The target is the bleomycin resistance protein.

Target sequence: MSGWPRTDSRATTAKRYMFKAAIPVLHVSNSAAAEEFYCNRLGFRQEFAYRPFGGPDPCYMGLARDEAELHVSSFSGDGVAGGVVFLLVDDVDELHEELRRKGVPIDTGPIDQDWGNREMYVKDADGNSIRFFCPIGG

Starting nanobody, numbered sequentially along the chain: EVQLLESGGGEVQPGGSLRLSCAASGFTFSDYYMHWYRQAPGKQREWVSTIDTLGATYYAESVKGRFTISRDNAKNTLYLQMSSLRAEDTAVYYCARSPRYSEEDIVWGQGTLVTVKP

Predicted complex (target, then binder):
């Protein structure tokens, strides 16, 4: 009966989690520069931007690419400069070629780490380290 | 009961300086973001500058390098040091306070007039 409500109760009732996700909040000093880096270069989509006082900063932004979510904020007290985020990706080398074409300087890698990951790190203008990884052989 | 009282406005020649003050009472001053806004005749109120609870400062592009916002939490007083004043800076200047993330809870002062002679 195609008119019946669809429910995927088999998946949802089998697992219930109190914690659903973690969303890193990184401190940025300039929201326009953060948009350039995270959206234009790293391919995040801006889901929202909150600027309550009428200027470009302070600003709090929600960003997403695929299944990853990240927030950035130029509000004082939201995060500290030099934050670190690991992002699991399908293929670090394929992403490396994408970022190289987009003019993103690579801080480290791609490199095989002793703990079993292929990794590559980039930094934004505030020194936040975005660390891409995938399992070696995966 | 929340009160914001601006002072220090007046007439000034182009290129001159003024210091505005805003005396605050009726709330815990150090817990709030403090702002300056201004409204020129026939125009909408516009944001000028903000100082947050940690002392970080933010400025509209039109005033960067000429205006300095500061606060003295011991005296419950907000300041705006204005220099290199121009005719387009003529406006009523308003002190305002807000919570960290809310436009809707802004409390306004009565304003002080700054006139930069043509």
């Amino acid at each position: 009966m195609s008119g019946w409500p669809r429910t995927d109760s088999r998946a949802t009732t089998a697992k219930r989690y109190m914690f659903k996700a973690a969303i890193p909040v990184l401190h940025v000093s300039n929201s326009a520069a953060a948009e350039e880096f995270y959206c234009n270069r790293l391919g995040f989509r801006q889901e929202f931007a909150y600027r309550p006082f009428g200027g470009p900063d302070p600003c709090y932004m929600g960003l997403a690419r695929d299944e990853a979510e990240l927030h950035v904020s130029s509000f004082s007290g939201d995060g500290v400069a030099g934050g670190v985020v690991f992002l699991l990706v399908d293929d670090v080398d394929e992403l490396h070629e994408e970022l190289r074409r987009k003019g993103v300087p690579i801080d480290t890698g791609p490199i095989d780490q002793d703990w079993g990951n292929r990794e590559m790190y980039v930094k934004d203008a505030d020194g936040n380290s975005i660390r891409f990884f995938c399992p070696i052989g995966g | 009961e929340v009160q914001l009282l601006e002072s220090g406005g007046g007439e000034v020649q182009p290129g001159g300086s003024l210091r505005l003050s805003c005396a605050a009472s009726g709330f815990t001053f150090s817990d709030y973001y403090m702002h300056w806004y201004r409204q020129a005749p026939g125009k909408q109120r516009e944001w000028v500058s903000t100082i947050d609870t940690l002392g970080a400062t933010y400025y509209a592009e039109s005033v960067k390098g000429r205006f300095t916002i500061s606060r003295d939490n011991a005296k419950n007083t907000l300041y705006l040091q204005m220099s290199s004043l121009r005719a387009e800076d003529t406006a009523v200047y308003y002190c305002a306070r807000s919570p960290r993330y809310s436009e809707e809870d802004i409390v306004w002062g009565q304003g002080t007039l700054v006139t930069v002679k043509p």

All structures and binding effects described here are computed predictions, and none has been measured.

Step 1 makes the change E103V in the binder's CDR3, which is predicted to be tolerated, with no clear gain or loss. The glutamate rests against target P52, while the valine reaches both P52 and F53. A nonpolar side chain suits these two rings, but the added contact brings no evident benefit, and the starting design is kept.

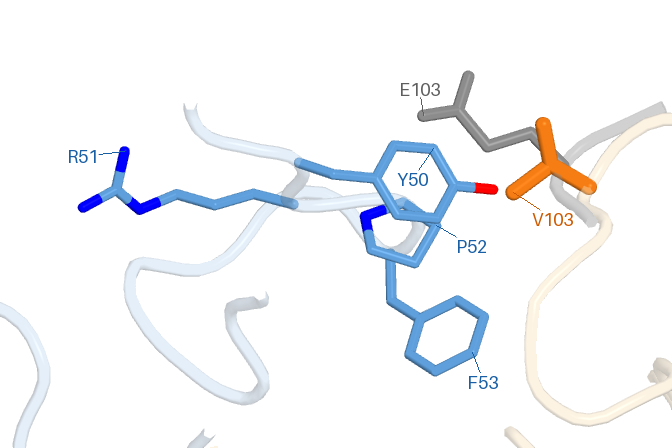
E103V beside target Y50, R51, P52 and F53, with the old side chain in gray, the new one in orange and the target residues in blue. In every panel, a dashed line is a polar contact in that particular model; the text goes by what most predictions agree on, which may be fewer bonds.

In step 2, the CDR3 change S98T is predicted to be damaging. The serine only grazes target F53, and the threonine variant cannot be placed reliably on the target. There may be little room for an extra methyl group here, although so light a contact does not establish the cause. S98 stays.

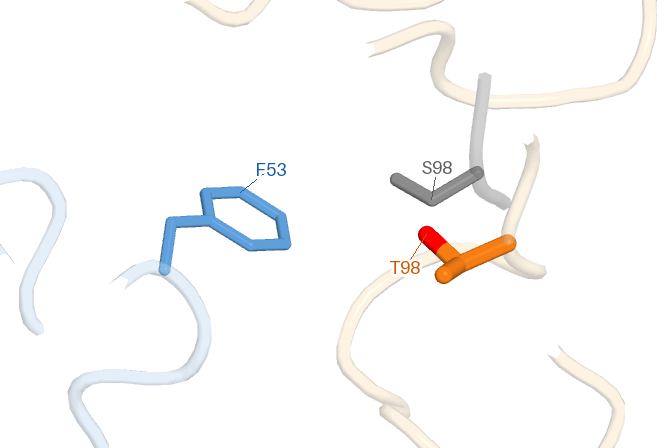
S98T next to target F53.

Step 3 combines H35N in CDR1 with Y58F in CDR2, and the pair is predicted to be damaging. Binder H35 lies against target F53. Binder Y58 packs against target D57 and P58 and hydrogen-bonds to the backbone of S74 and S76. The variant has no dependable bound model. Asparagine offers less packing surface than histidine, and phenylalanine lacks the tyrosine hydroxyl, so either change could be responsible. Neither is kept.

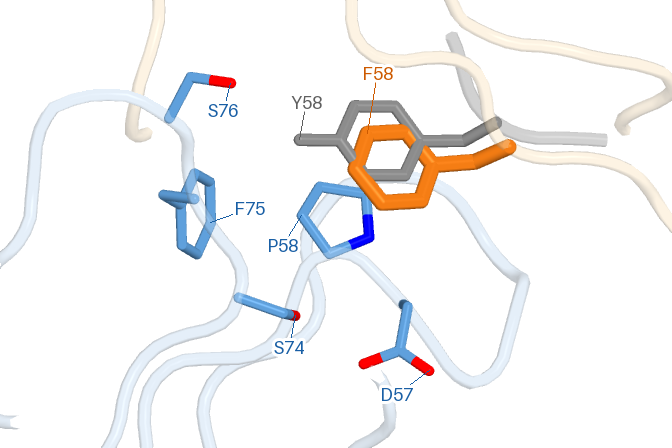
Y58F among target D57, P58, S74, F75 and S76.

Step 4 introduces P99R in CDR3 and is predicted to be advantageous. Proline and arginine alike only brush target F53. Nearby, binder R100 loses its hydrogen bond to the backbone of target S76, and binder Y101 loses both its packing against target F75 and its hydrogen bond to D78. The contacts therefore do not explain the gain, though removing proline may relieve a constraint on the loop. The P99R variant becomes the best design so far.

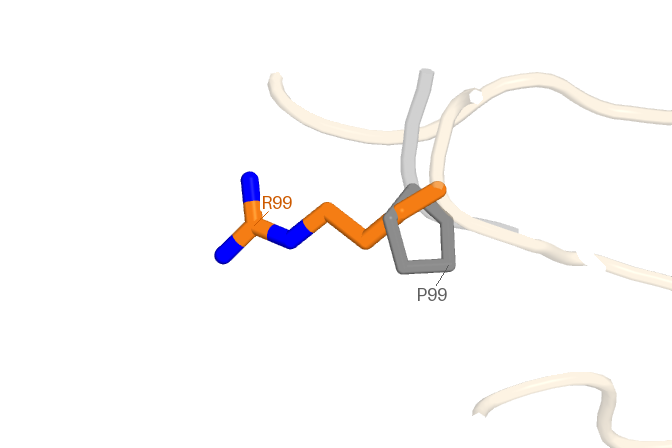
P99R, with no target residue near enough to be drawn.

Step 5 returns to E103V, now alongside R99, and the change is predicted to be tolerated, leaving the design about level. Here E103 has no stable contact with the target, whereas valine meets P52 and F53. The three contacts lost in step 4 return, but binder R100 stops packing against target F75, as does binder Y101 against target Y50. These shifts may offset one another, and the change is not carried forward.

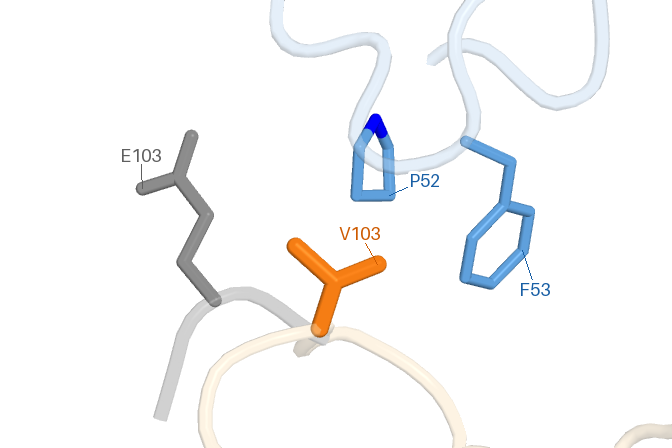
E103V with target P52 and F53.

Y33L in CDR1 and S98E in CDR3, made together in step 6, are predicted to be severely damaging. In the best design so far, binder Y33 contacts two target phenylalanines, F53 and F75, and binder S98 sits at the edge of F53. No reliable complex emerges for the variant. Leucine may cover the two rings poorly, and glutamate may bring bulk and charge to a nonpolar spot, but the effects cannot be separated.

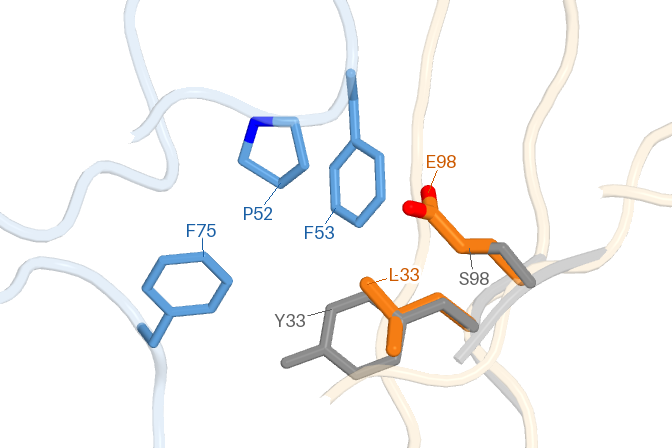
Y33L and S98E laid onto the earlier design's pose, near target P52, F53 and F75.

For step 7 the change is Y58I, predicted to be strongly damaging. The tyrosine links two stretches of the target, resting on D57 and P58 while bonding to the backbone of S74 and S76. The variant's placement is uncertain, but a short, branched side chain with no polar group is unlikely to do both jobs.

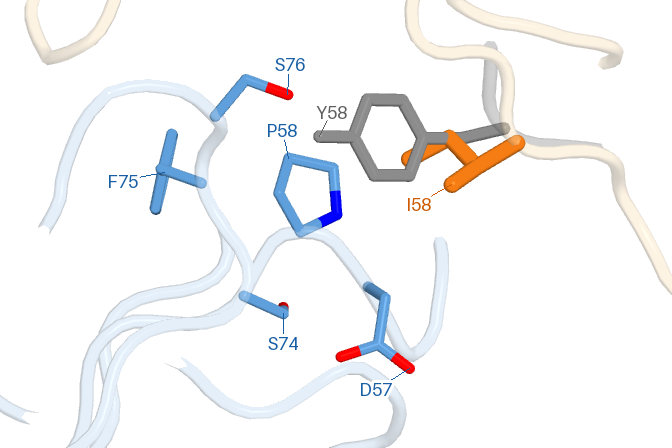
Y58I with target D57, P58 and S74 to S76.

Step 8 tests Y33V alone, and the predicted effect is highly damaging. The tyrosine's packing against target F53 and F75 gives way to a model with no trustworthy binding position. Valine is probably too small to span both rings. This single change shows that position 33 matters in its own right.

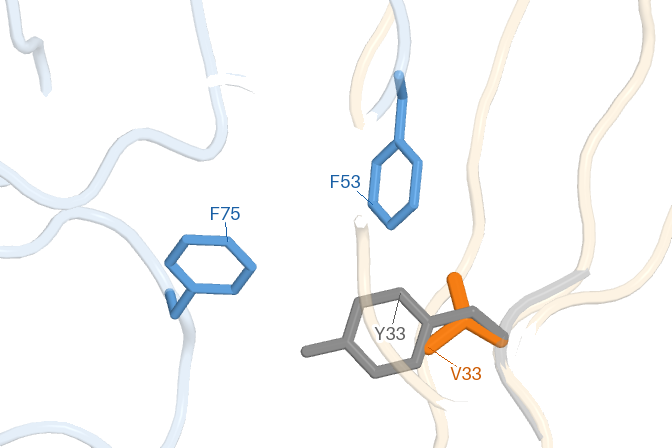
Y33V superimposed on the earlier design's pose, beside target F53 and F75.

Step 9 pairs Y33W with the CDR3 change Y101L, a combination predicted to be severely damaging. Beforehand, binder Y33 lies against target F53 and F75, and binder Y101 against target Y50. Afterward, the complex is too uncertain for contacts to be assigned. Tryptophan is aromatic but may be too large, and leucine gives up a ring beside Y50. Either could account for the result.

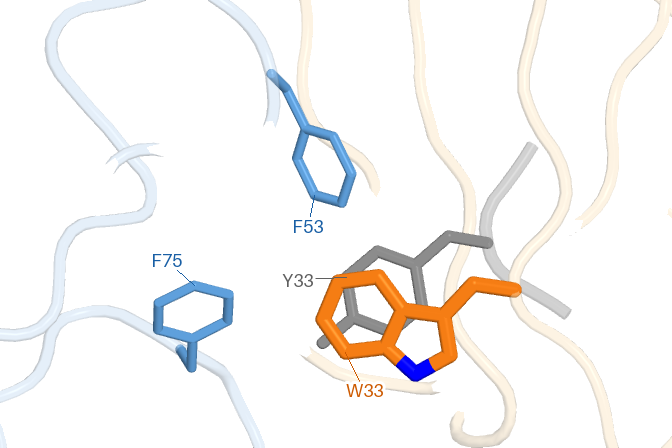
Y33W with target F53 and F75.

Y58M, in step 10, is predicted to be strongly damaging. Methionine still packs against target D57 and P58, but the hydrogen bonds to the backbone of S74 and S76 disappear. This suggests that packing alone is not enough at this position, and that a hydroxyl held out on a rigid ring supplies much of the tyrosine's value.

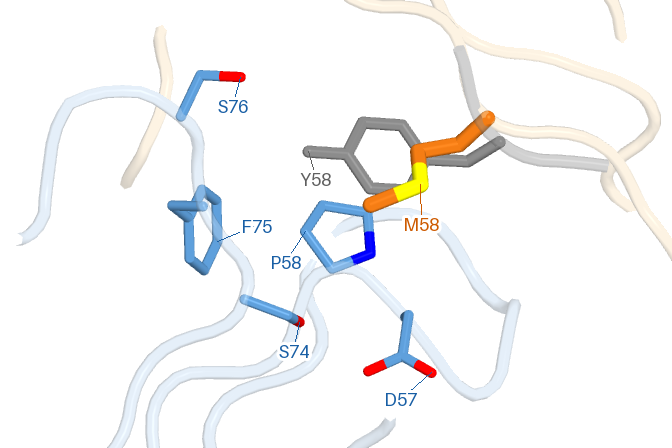
Y58M beside target D57, P58, S74, F75 and S76.

Step 11 makes two CDR3 changes, R100V and S102V, which together are predicted to be highly damaging. In the best design so far, binder R100 leans on target F75 and forms a salt bridge with D78. Binder S102 hydrogen-bonds to the backbone of target P52 and touches F53. The variant finds no convincing position on the target. Valine side chains can make neither polar interaction, a plausible cause that cannot be pinned on one site.

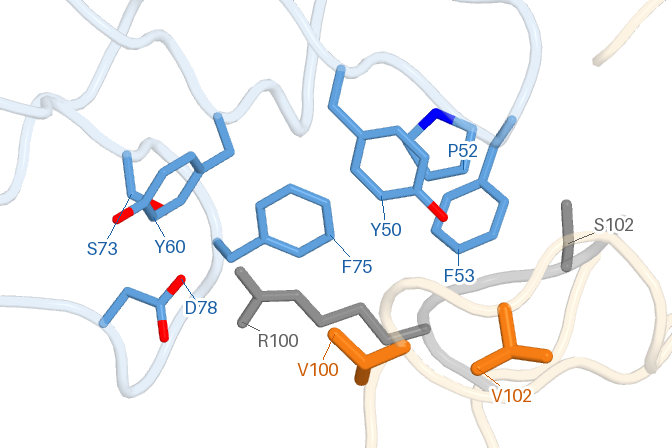
R100V and S102V among target residues including P52, F53, F75 and D78.

In step 12, D52P in CDR2 accompanies Y101N, with an effect predicted to be severely damaging. Binder D52 hydrogen-bonds to target S76 and binder Y101 packs against target Y50, while the variant's contacts cannot be modelled with confidence. Proline removes a hydrogen-bonding side chain and may distort CDR2, and asparagine removes an aromatic surface. Their separate costs are unknown.

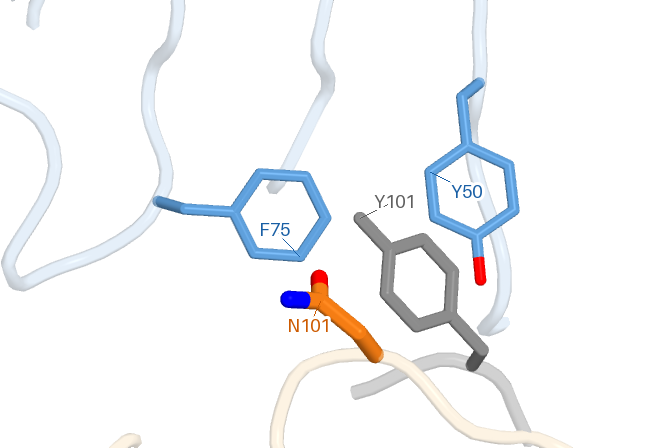
Y101N near target Y50 and F75.

Step 13 tries Y58V, which is predicted to be strongly damaging. No dependable bound arrangement results. Valine is smaller still than isoleucine, so it presumably covers less of target D57 and P58, and its side chain cannot bond to the backbone of S74 or S76.

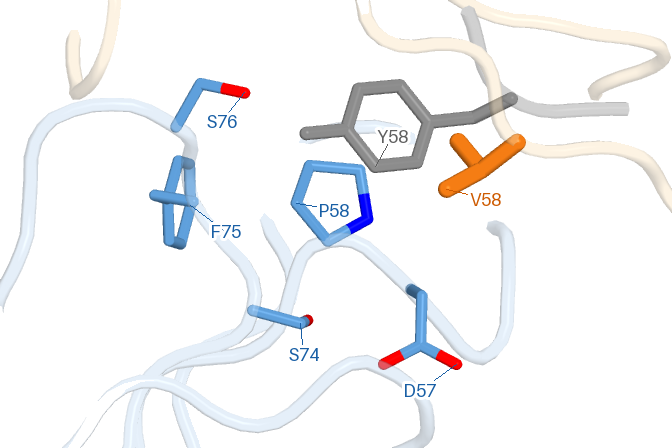
Y58V alongside target D57, P58 and S74 to S76.

With Y58R, step 14 is predicted to be highly damaging. Arginine is long and can donate hydrogen bonds, yet the variant has no reliable pose in which to replace the tyrosine's contacts with target D57, P58, S74 and S76. The site appears to need the shape of tyrosine as well as its polarity. The best design so far still carries only P99R.

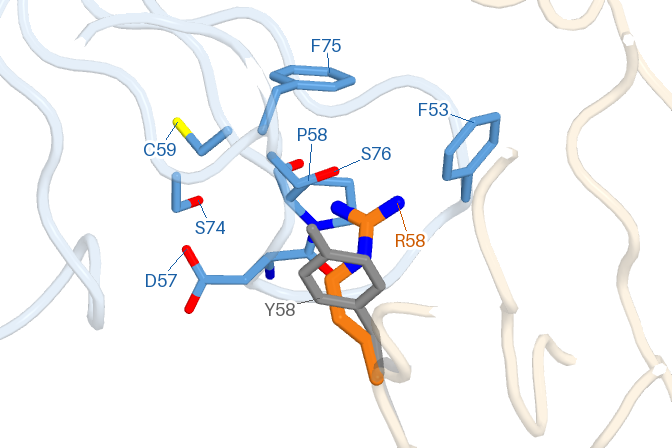
Y58R overlaid on the earlier design's pose, with target residues including D57, P58, S74 and S76.

Step 15 combines R100K and E103I in CDR3, and the pair is predicted to be advantageous. Lysine keeps the arginine's packing against target F75 and its salt bridge with D78, and adds a hydrogen bond to the backbone of S76. Isoleucine settles against target F53, where the glutamate has no lasting contact. Binder Y101 gives up its packing against target Y50 but regains F75 and the hydrogen bond to D78. Retaining the positive charge while adding nonpolar contact may explain the gain, although valine at 103 also reaches F53 without benefit, and neither change is tested alone. Both are kept.

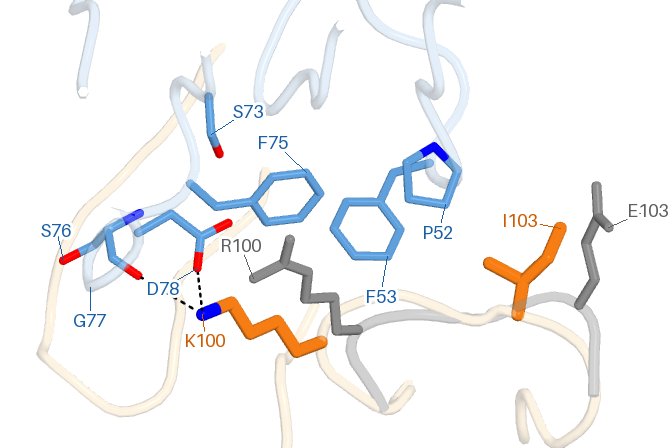
R100K and E103I with target residues including F53, F75, S76 and D78.

The best design overall carries P99R, R100K and E103I. It is predicted to be far better than the start, and its interface is modelled with moderate confidence.

Final sequence: EVQLLESGGGEVQPGGSLRLSCAASGFTFSDYYMHWYRQAPGKQREWVSTIDTLGATYYAESVKGRFTISRDNAKNTLYLQMSSLRAEDTAVYYCARSRKYSIEDIVWGQGTLVTVKP

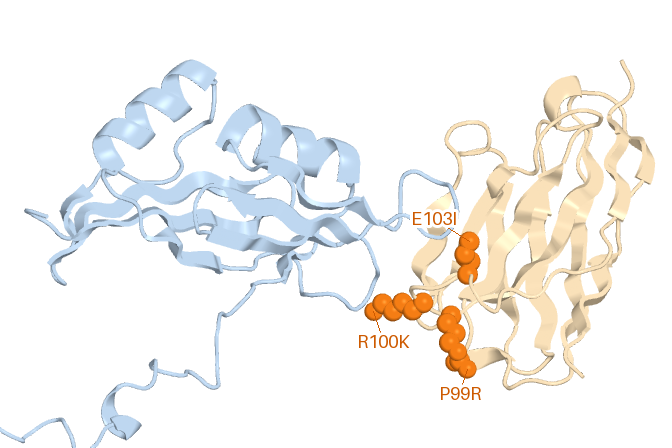
The whole final complex, with the target in pale blue, the binder in pale orange and the side chains that differ from the start as orange spheres.

The predictions favor a binder that surrounds target F53 and F75 with rings and nonpolar surface while hydrogen-bonding to the neighboring loops. Binder Y33, H35, W47, T50 and I103 gather around target F53, and framework Y37 bonds to its backbone. Tyrosine is favored at binder position 33, where it spans both phenylalanines, and at 58, where it joins packing on target D57 and P58 to backbone bonds with S74 and S76. In CDR3, the preferred combination is a small serine at 98, arginine rather than proline at 99, a positive side chain at 100 and tyrosine at 101 facing target F75 and D78, and isoleucine at 103, whose support comes only from its pairing with K100.

The clearest things to avoid are aliphatic residues or arginine at 58, valine at 33 and threonine at 98. Evidence from paired changes also argues, less directly, against removing the charge at 100 or replacing binder H35, D52, Y101 or S102.